# Swapping side chains on a minibinder for an ethanolamine utilization protein

The surface covered by this minibinder centred on the target's N-terminal helix, a strip of hydrophobic side chains edged with polar ones, and extended over neighbouring loops and helices. The target was an ethanolamine utilization protein from Oceanirhabdus, and the binder was a 70-residue chain with three helices.

Target sequence: MDMEKLVNDITEEVMIRVKELPNQVNIDLQRILVAASNESEMYKSILNKLDTFPREIDSLENLNQDLDCYEDIILCGLDNRELANLALGVECGQKEHIAIKGILKGKRIFLIEEGIEYRQYQNTANKVFFSMYMEYERKLISYGITLVKKENILKVLNNKNDCSALQCGCVLELQNELKDLEEGTSIFDFTDKKLVSEADLKKMFKSGIESIKIRKRTVVTPLAKDFIRTNHMNVSRIE

Starting binder: SFSGYSREEIKEMFLERIEKYVEAGELDEKKMKAFYYVTEEYLKDIDPELAEIAAEAAQEMLEELKRRSQ

The predicted pose of the binder on its target:
């Protein structure tokens, strides 16, 4: 294989796709907010990880208060008060305000694990009290906040995922929820049906069931497909 | 490994090709950002290592274009 020809063909194909993009490219309008002072060591460390990232980066000193220009918000850690307030939905400080507005506006929010204060006391704190902060952290995950190690921040920012999984929590939280569904919440079994309609799904969804099992041959009506997509239902096809 | 080419050799091939588009006026700073994201979308599932190399080349060109605009 001629590598130079491969590079040329790839570059040409990329250029074709670039020319197909709308005139107003969302990429140019979407900045990243790193919710930290630009003087903090965590901010500087994150900025070093992002030094080749093509989007512009704001700090707490130059943020846009309405947050609409940010698709991605990075929390460079949370102290014990901030974690508790955010978990309870209390807008006491600037980080909580940003995170809460971000959640309400459907922004991607990443929390740098290395900056979570209570975790450093794992070996010294009263276990019940430590567990209270762990539950606050779990609430943040359930709100759609993604916990990420500092070394992985560039990778997760580059990952495009516009499904509701990001809004409902991280991949690990969804896996835990699926495990709980298998043990404590019904997955509705449609494997003995040849056809699944929107009406079938509405009844089940109204009951709180968001997962179904169907056979590979089961026909799902167009309206049912739209309902599944719109409501982010899980579908398992088995033989 | 790519048929005996080093990672850096392949990156330089991408840089050379990208630069030709810049010289032709088909890529500017704004479009270079789009090039970066399309590169990740197009190549990520085909060849992740090649996608990383192409993205690095695009990032280097974007930094150069930002510098020229100053």
């Amino acid at each position: 294989m001629d590598m130079e020809k491969l590079v040329n063909d790839i570059t040409e194909e990329v250029m074709i796709r670039v020319k197909e993009l709308p005139n107003q490219v969302n990429i140019d309008l979407q900045r990243i907010l790193v919710a930290a002072s630009n003087e903090s060591e965590m901010y500087k460390s994150i900025l070093n990880k992002l030094d080749t990232f093509p989007r512009e980066i704001d700090s707490l000193e130059n943020l846009n208060q309405d947050l609409d220009c940010y698709e991605d918000i990075i929390l460079c850690g949370l102290d014990n008060r901030e974690l508790a307030n955010l978990a309870l939905g209390v807008e006491c400080g600037q980080k909580e305000h940003i995170a809460i507005k971000g959640i309400l506006k459907g922004k991607r929010i990443f929390l740098i694990e290395e900056g979570i204060e209570y975790r450093q006391y794992q070996n010294t704190a009263n276990k019940v009290f430590f567990s209270m902060y762990m539950e606050y952290e779990r609430k943040l995950i359930s709100y759609g906040i993604t916990l990420v190690k500092k070394e992985n921040i560039l990778k997760v920012l580059n990952n495009k995922n516009d499904c509701s999984a990001l809004q409902c929590g991280c991949v690990l939280e969804l896996q835990n929820e699926l495990k709980d569904l298998e043990e404590g919440t019904s997955i509705f079994d449609f494997t003995d049906k040849k056809l699944v309609s929107e009406a079938d799904l509405k009844k089940m969804f109204k009951s709180g069931i968001e997962s179904i099992k169907i056979r590979k041959r089961t026909v799902v009506t167009p309206l049912a497909k739209d309902f599944i997509r719109t409501n982010h239902m899980n579908v398992s096809r088995i033989e | 490994s790519f048929s005996g080419y080093s990672r850096e050799e392949i990156k330089e091939m991408f840089l050379e090709r990208i630069e030709k588009y810049v010289e032709a006026g088909e890529l500017d700073e704004k479009k270079m950002k789009a090039f970066y994201y399309v590169t990740e979308e197009y190549l990520k599932d085909i060849d992740p290592e090649l996608a990383e190399i192409a993205a690095e080349a695009a990032q280097e060109m974007l930094e150069e274009l930002k510098r020229r605009s100053q």

All structures and binding outcomes here came from computation, not measurement. Each trial applied several swaps to the working design, the best one so far, and was compared with it.

## Trial 1: R17Q + I18A + T39V

Per the model, R17Q + I18A + T39V moved binding neither up nor down. In a shifted pose, binder Gln17 kept arginine's packing on target Asn8 and Thr11 and hydrogen-bonded to Asn8. Binder Ala18 lost a faint touch on target Thr11, while binder Val39 settled against target Val14. The swaps were not kept.

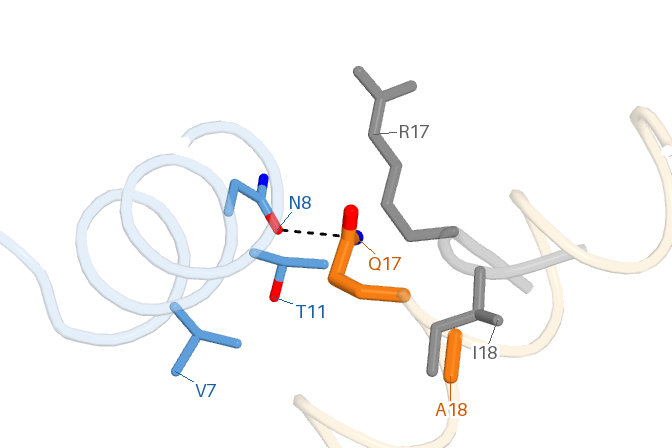
R17Q and I18A near target Val7, Asn8 and Thr11, with old side chains gray, new ones orange and target residues blue. In every panel, a dashed line is a polar contact in that particular model; a bond that most other predictions lack is treated as absent in the text.

## Trial 2: L27F + Y37L + V38Y

The bottom line on L27F + Y37L + V38Y was poorer predicted binding, and all were dropped. Binder Leu27 had rested on target Met15, binder Tyr37 on target Ile27, and binder Val38 on target Val14, Arg17 and Val18. The variant could not be placed reliably, so crowding by the new rings was only a guess.

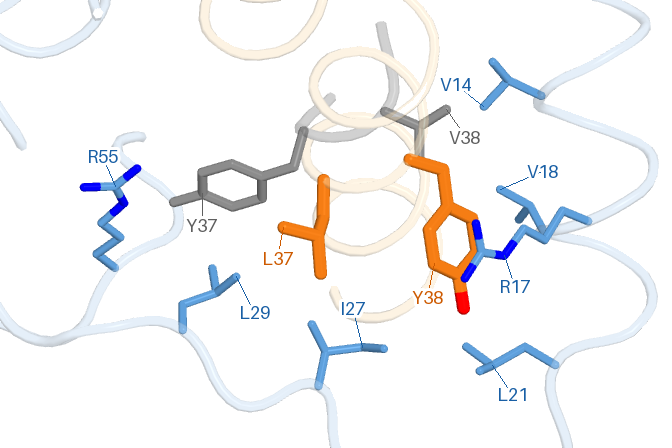
V38Y and Y37L near target Val14, Arg17, Val18 and Ile27.

## Trial 3: F35Y + A51M

The computed effect of F35Y + A51M was an improvement, and this became the working design. Binder Tyr35, in helix 2, covered target Thr11, Val14, Met15 and Val18 as phenylalanine had, while binder Met51 found no lasting contact. The pose shifted and binder Tyr42 reached target Ile10, but neither swap could be credited alone.

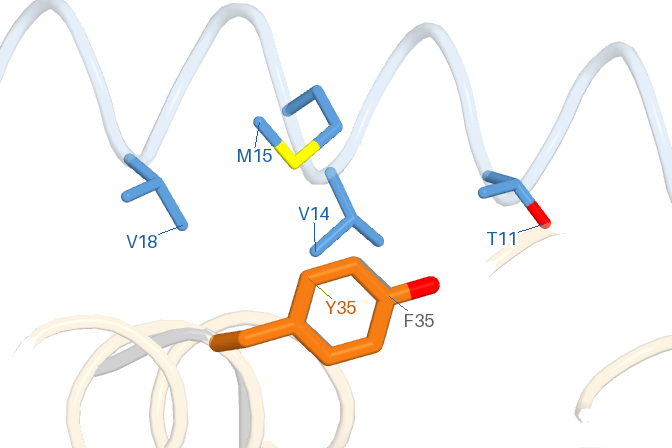
F35Y beside target Thr11, Val14, Met15 and Val18, with the old binder laid onto the new pose.

## Trial 4: Y5H + Y35W

Y5H + Y35W reduced predicted affinity and was discarded. Binder His5, in a loop, still lay on target Met3. Binder Trp35 held target Val14 and Val18 but lost Thr11 and Met15, suggesting that the larger ring fitted this patch less well.

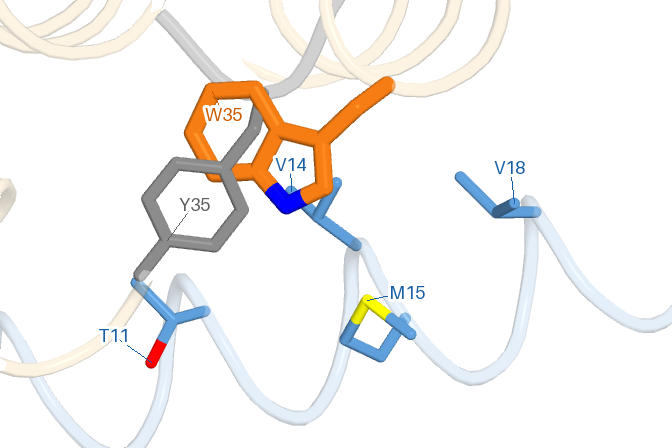
Y35W beside target Thr11, Val14, Met15 and Val18.

## Trial 5: R17N + L62Y + E63A

Basically, R17N + L62Y + E63A pushed modelled binding upward, and all were carried forward. In helix 3, binder Leu62 had only grazed target Thr52, whereas Tyr62 spread across Thr52, Phe53 and Pro54. Binder Ala63 also met target Thr52. This broader packing plausibly outweighed the loss of target Asn8 by binder Asn17, which retained Thr11.

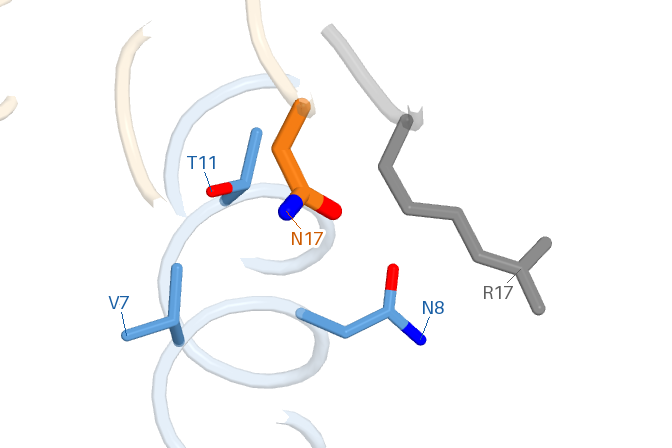
R17N near target Val7, Asn8 and Thr11.

## Trial 6: Y21F + Y36F

The Y21F + Y36F variant was predicted to bind about the same and was not adopted. Binder Phe21 stayed on target Thr11 and Met15. Binder Phe36 lost the hydrogen bond to target Asn158 but kept Phe53 and Pro54 and added Arg55. The rings seemed to matter more than their hydroxyls.

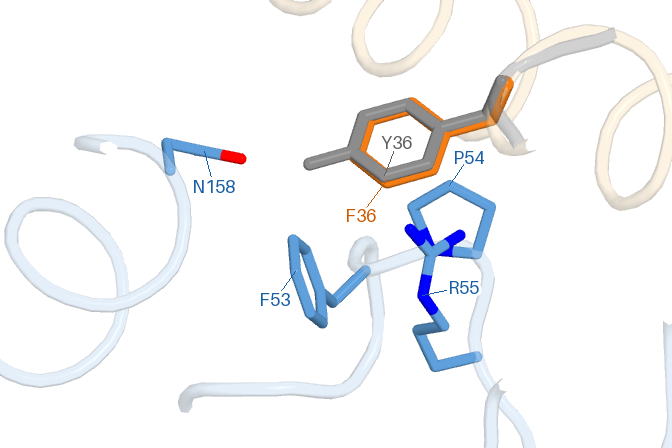
Y36F beside target Phe53, Pro54, Arg55 and Asn158.

## Trial 7: Y36F + K66Q

In the model, Y36F + K66Q left binding level, so the working design stood. Binder Phe36 again kept target Phe53 and Pro54 without bonding to Asn158. Binder Gln66 gave up lysine's salt bridge with target Asp51 but preserved the hydrogen bond to its backbone, which may have sufficed.

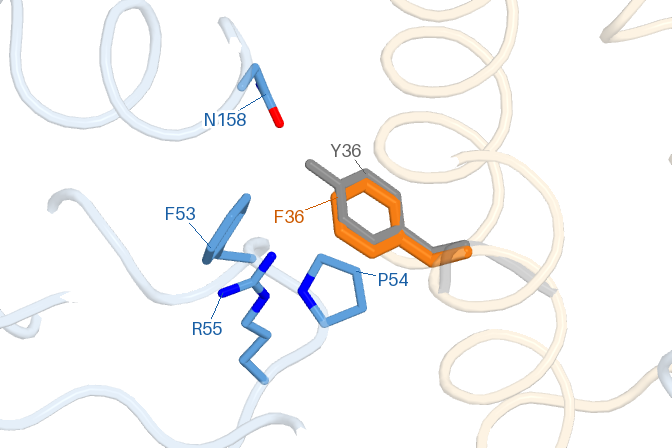
Y36F near target Phe53, Pro54, Arg55 and Asn158.

## Trial 8: Y36M + K66N

Y36M + K66N came down to poorer predicted binding and was set aside. Binder Met36 held only target Pro54, losing Phe53 and Asn158. Binder Asn66, shorter than glutamine, no longer reached target Asp51. Binder Lys33 also lost its salt bridge with target Glu56.

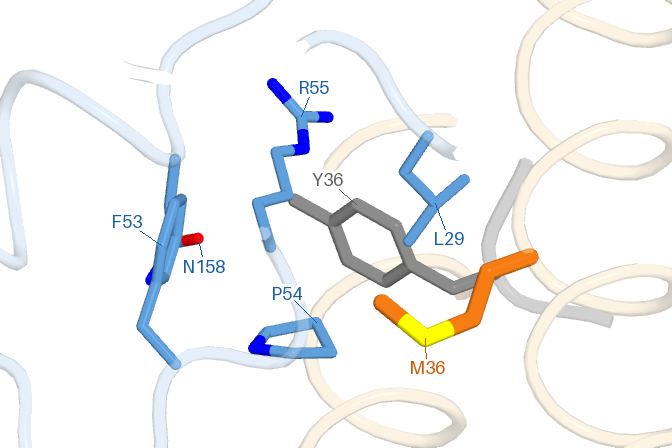
Y36M near target Phe53, Pro54, Arg55 and Asn158.

## Trial 9: Y36P + Y42F

Against the working design, the computed effect of Y36P + Y42F was a reduction, and both were rejected. Binder Phe42 preserved tyrosine's packing on target Ile10, Glu13 and Arg17. Binder Pro36 scarcely reached target Pro54, and because proline also tends to disrupt helices, it was the likelier cause.

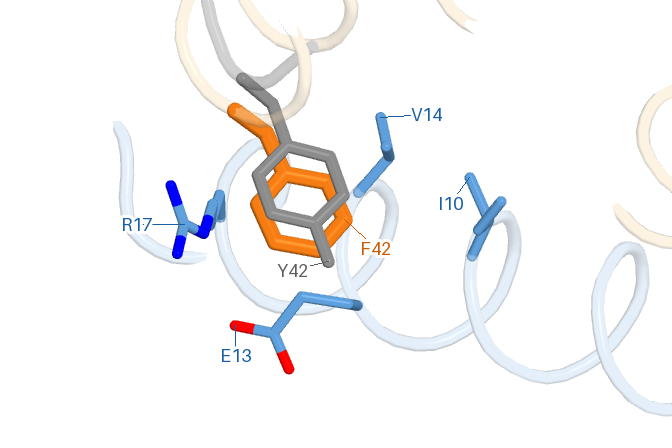
Y42F beside target Ile10, Glu13, Val14 and Arg17.

## Trial 10: E40D + K66E

E40D + K66E lowered predicted affinity and was not kept. Binder Asp40 still touched target Lys160, but the shorter acid lost glutamate's salt bridges with Arg55 and Lys160. Binder Glu66 put a negative charge beside target Asp51, probably turning attraction into repulsion.

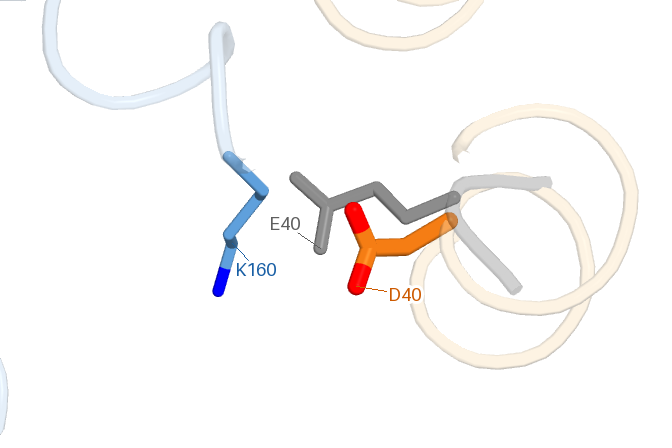
E40D beside target Lys160, with the old binder laid onto the new pose.

## Trial 11: L27F + Y35V

L27F + Y35V pushed modelled binding downward, leaving the working design unchanged. Binder Phe27, in a loop, kept target Met15 and added Val18. Binder Val35, however, lost target Thr11 and Val14. Valine appeared too small to span the patch that tyrosine had covered.

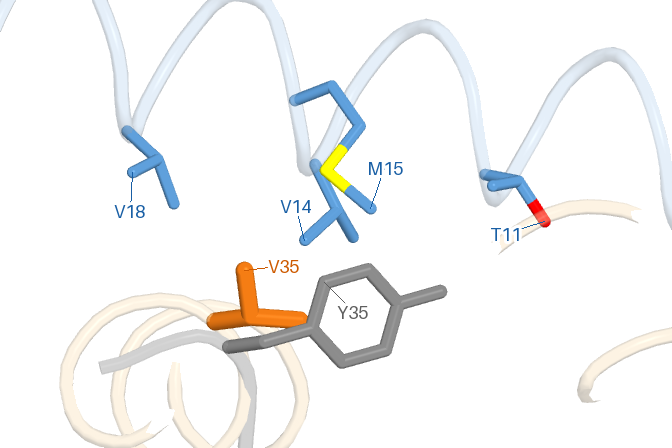
Y35V beside target Thr11, Val14, Met15 and Val18.

## Trial 12: K31A + A55L

The K31A + A55L variant was expected to bind better and became the working design. Binder position 31 made no stable contact before or after. Binder Leu55 reached target Lys160, which alanine had not, and lysine's long hydrocarbon stem can suit a hydrophobic partner. Nearby, binder Glu52 and Glu56 gained packing on target Asn159 and Asn158, respectively, so a closer fit along helix 3 may have helped.

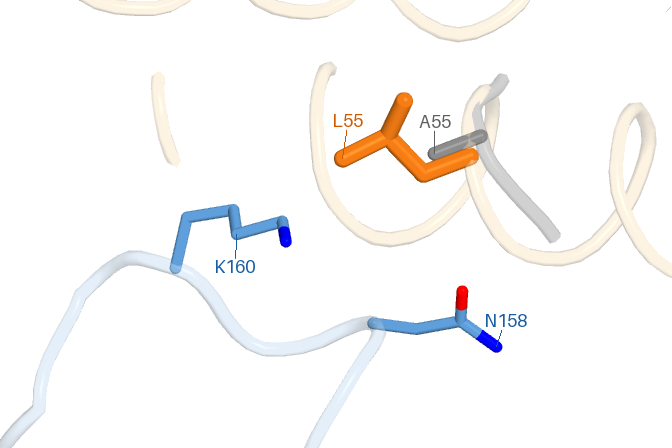
A55L near target Asn158 and Lys160.

## Trial 13: N17Q + A34E

Per the model, binding moved upward after N17Q + A34E, and both were carried forward. Binder Gln17 packed on target Asn8 and Thr11, as Asn17 had by this stage. Binder Glu34 only brushed target Val18, where alanine had brushed Val18 and Leu21. These contacts did not explain the gain.

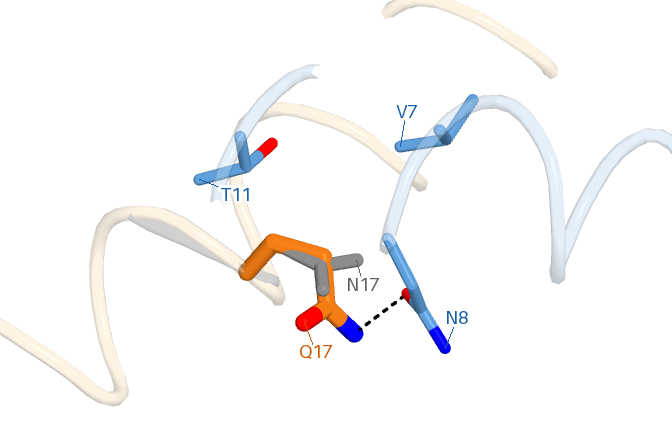
N17Q near target Val7, Asn8 and Thr11, with the old binder laid onto the new pose.

## Trial 14: E12Q + Q17N

With E12Q + Q17N, predicted binding was essentially unaffected, and neither was kept. Binder position 12 stayed off the interface. Binder Asn17 retained target Asn8 and Thr11 and added a hydrogen bond to Asn8. Either amide seemed acceptable here, which cautioned against crediting glutamine for the previous result.

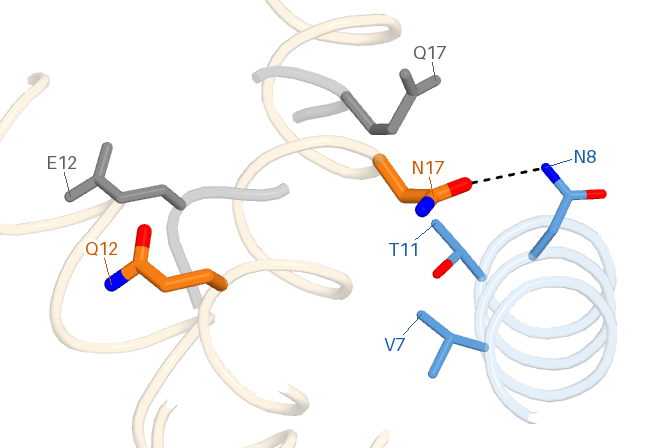
Q17N and E12Q, shown with target Val7, Asn8 and Thr11.

## Trial 15: P48A + Q59M

The computed effect of P48A + Q59M was a large reduction, and the pair was dropped. Binder Ala48 lacked the backbone hydrogen bond that proline had made to target Asn161. Binder Met59 kept target Phe53 and reached Leu154 and Asn158, but lost Pro54 and the hydrogen bond to Thr52's backbone. The new packing apparently could not replace these anchors on helix 3.

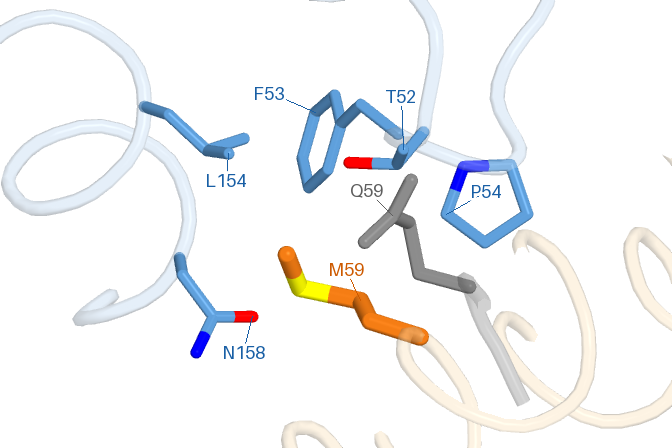
Q59M among target Thr52, Phe53, Pro54, Leu154 and Asn158.

## Trial 16: Q17F + Y36I

Q17F + Y36I sharply reduced predicted affinity and was discarded. Binder Phe17 added target Glu4 and Val7 to its contacts, though on a largely polar stretch. Binder Ile36 kept only target Pro54, losing Phe53, Arg55 and Asn158. This echoed the other non-aromatic swaps at position 36, but Phe17 may have shared the blame.

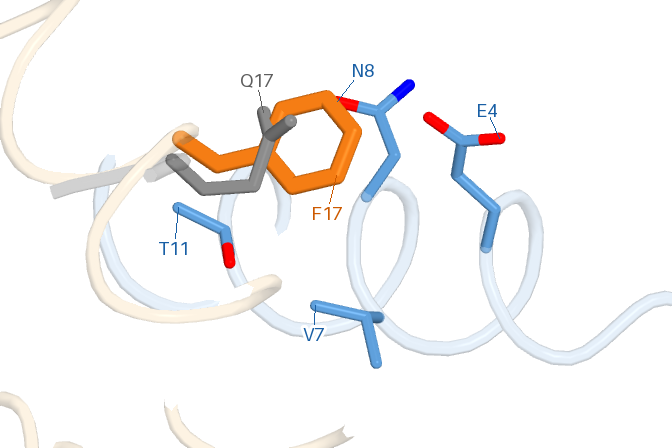
Q17F beside target Glu4, Val7, Asn8 and Thr11.

## Trial 17: Y37W + Q59R

Y37W + Q59R pushed modelled binding far downward and was rejected. Binder Tyr37 had only skimmed target Arg55, whereas Trp37 lay on Leu21, Val25, Leu29 and Gln30. Binder Arg59 kept target Phe53 and hydrogen-bonded to Asn158 but, like methionine, lost Pro54 and the Thr52 backbone bond. Binder Pro48 also lost its bond to target Asn161, suggesting that helix 3 had been unseated.

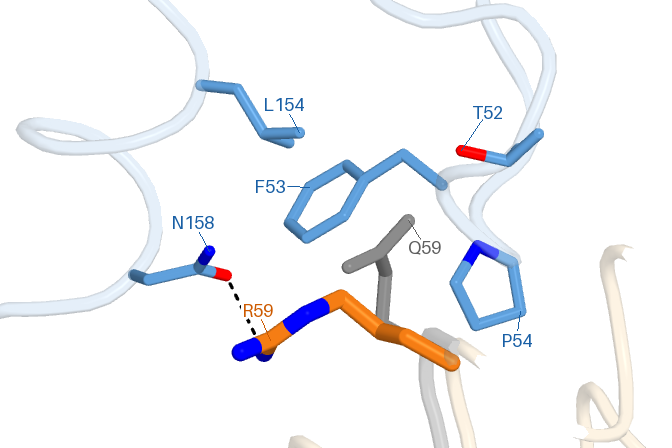
Q59R among target Thr52, Phe53, Pro54, Leu154 and Asn158.

## The resulting design

The best design came from trial 13 and carried R17Q + K31A + A34E + F35Y + A51M + A55L + L62Y + E63A. It was predicted to bind far better than the start, with a confidently modelled interface.

Final binder: SFSGYSREEIKEMFLEQIEKYVEAGELDEKAMKEYYYVTEEYLKDIDPELMEIALEAAQEMYAELKRRSQ

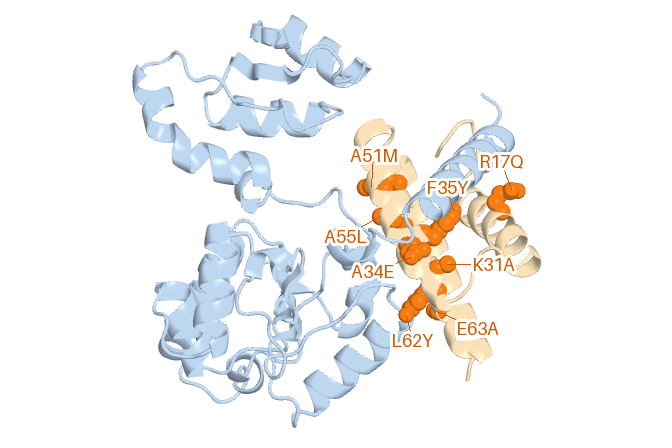
The whole final complex, with the target pale blue, the binder pale orange and side chains that differ from the start as orange spheres.

## What this target wants from a binder

Because swaps came in groups, these preferences were inferences. Along the target's N-terminal helix, the predictions favored hydrophobic cover from binder Phe14, Tyr21, Leu27, Val38 and Tyr42. Binder position 35 suited a single aromatic ring spanning target Thr11, Val14, Met15 and Val18, while position 17 accepted either amide beside target Asn8 and Thr11.

Around target Asp51 to Arg55, they favored aromatic rings at binder positions 36 and 62, a small Ala63, and Gln59 bonded to the target's Thr52 backbone. Binder position 66 suited a long hydrogen-bond donor, lysine or glutamine, facing target Asp51. Near target Lys160 and Asn161, they favored binder Leu55, the reach of Glu40 and the backbone bond from Pro48.

The predictions argued against tryptophan or valine at binder position 35, non-aromatic residues at 36, a short or acidic side chain at 66, and giving up Gln59's backbone bond for extra contacts elsewhere.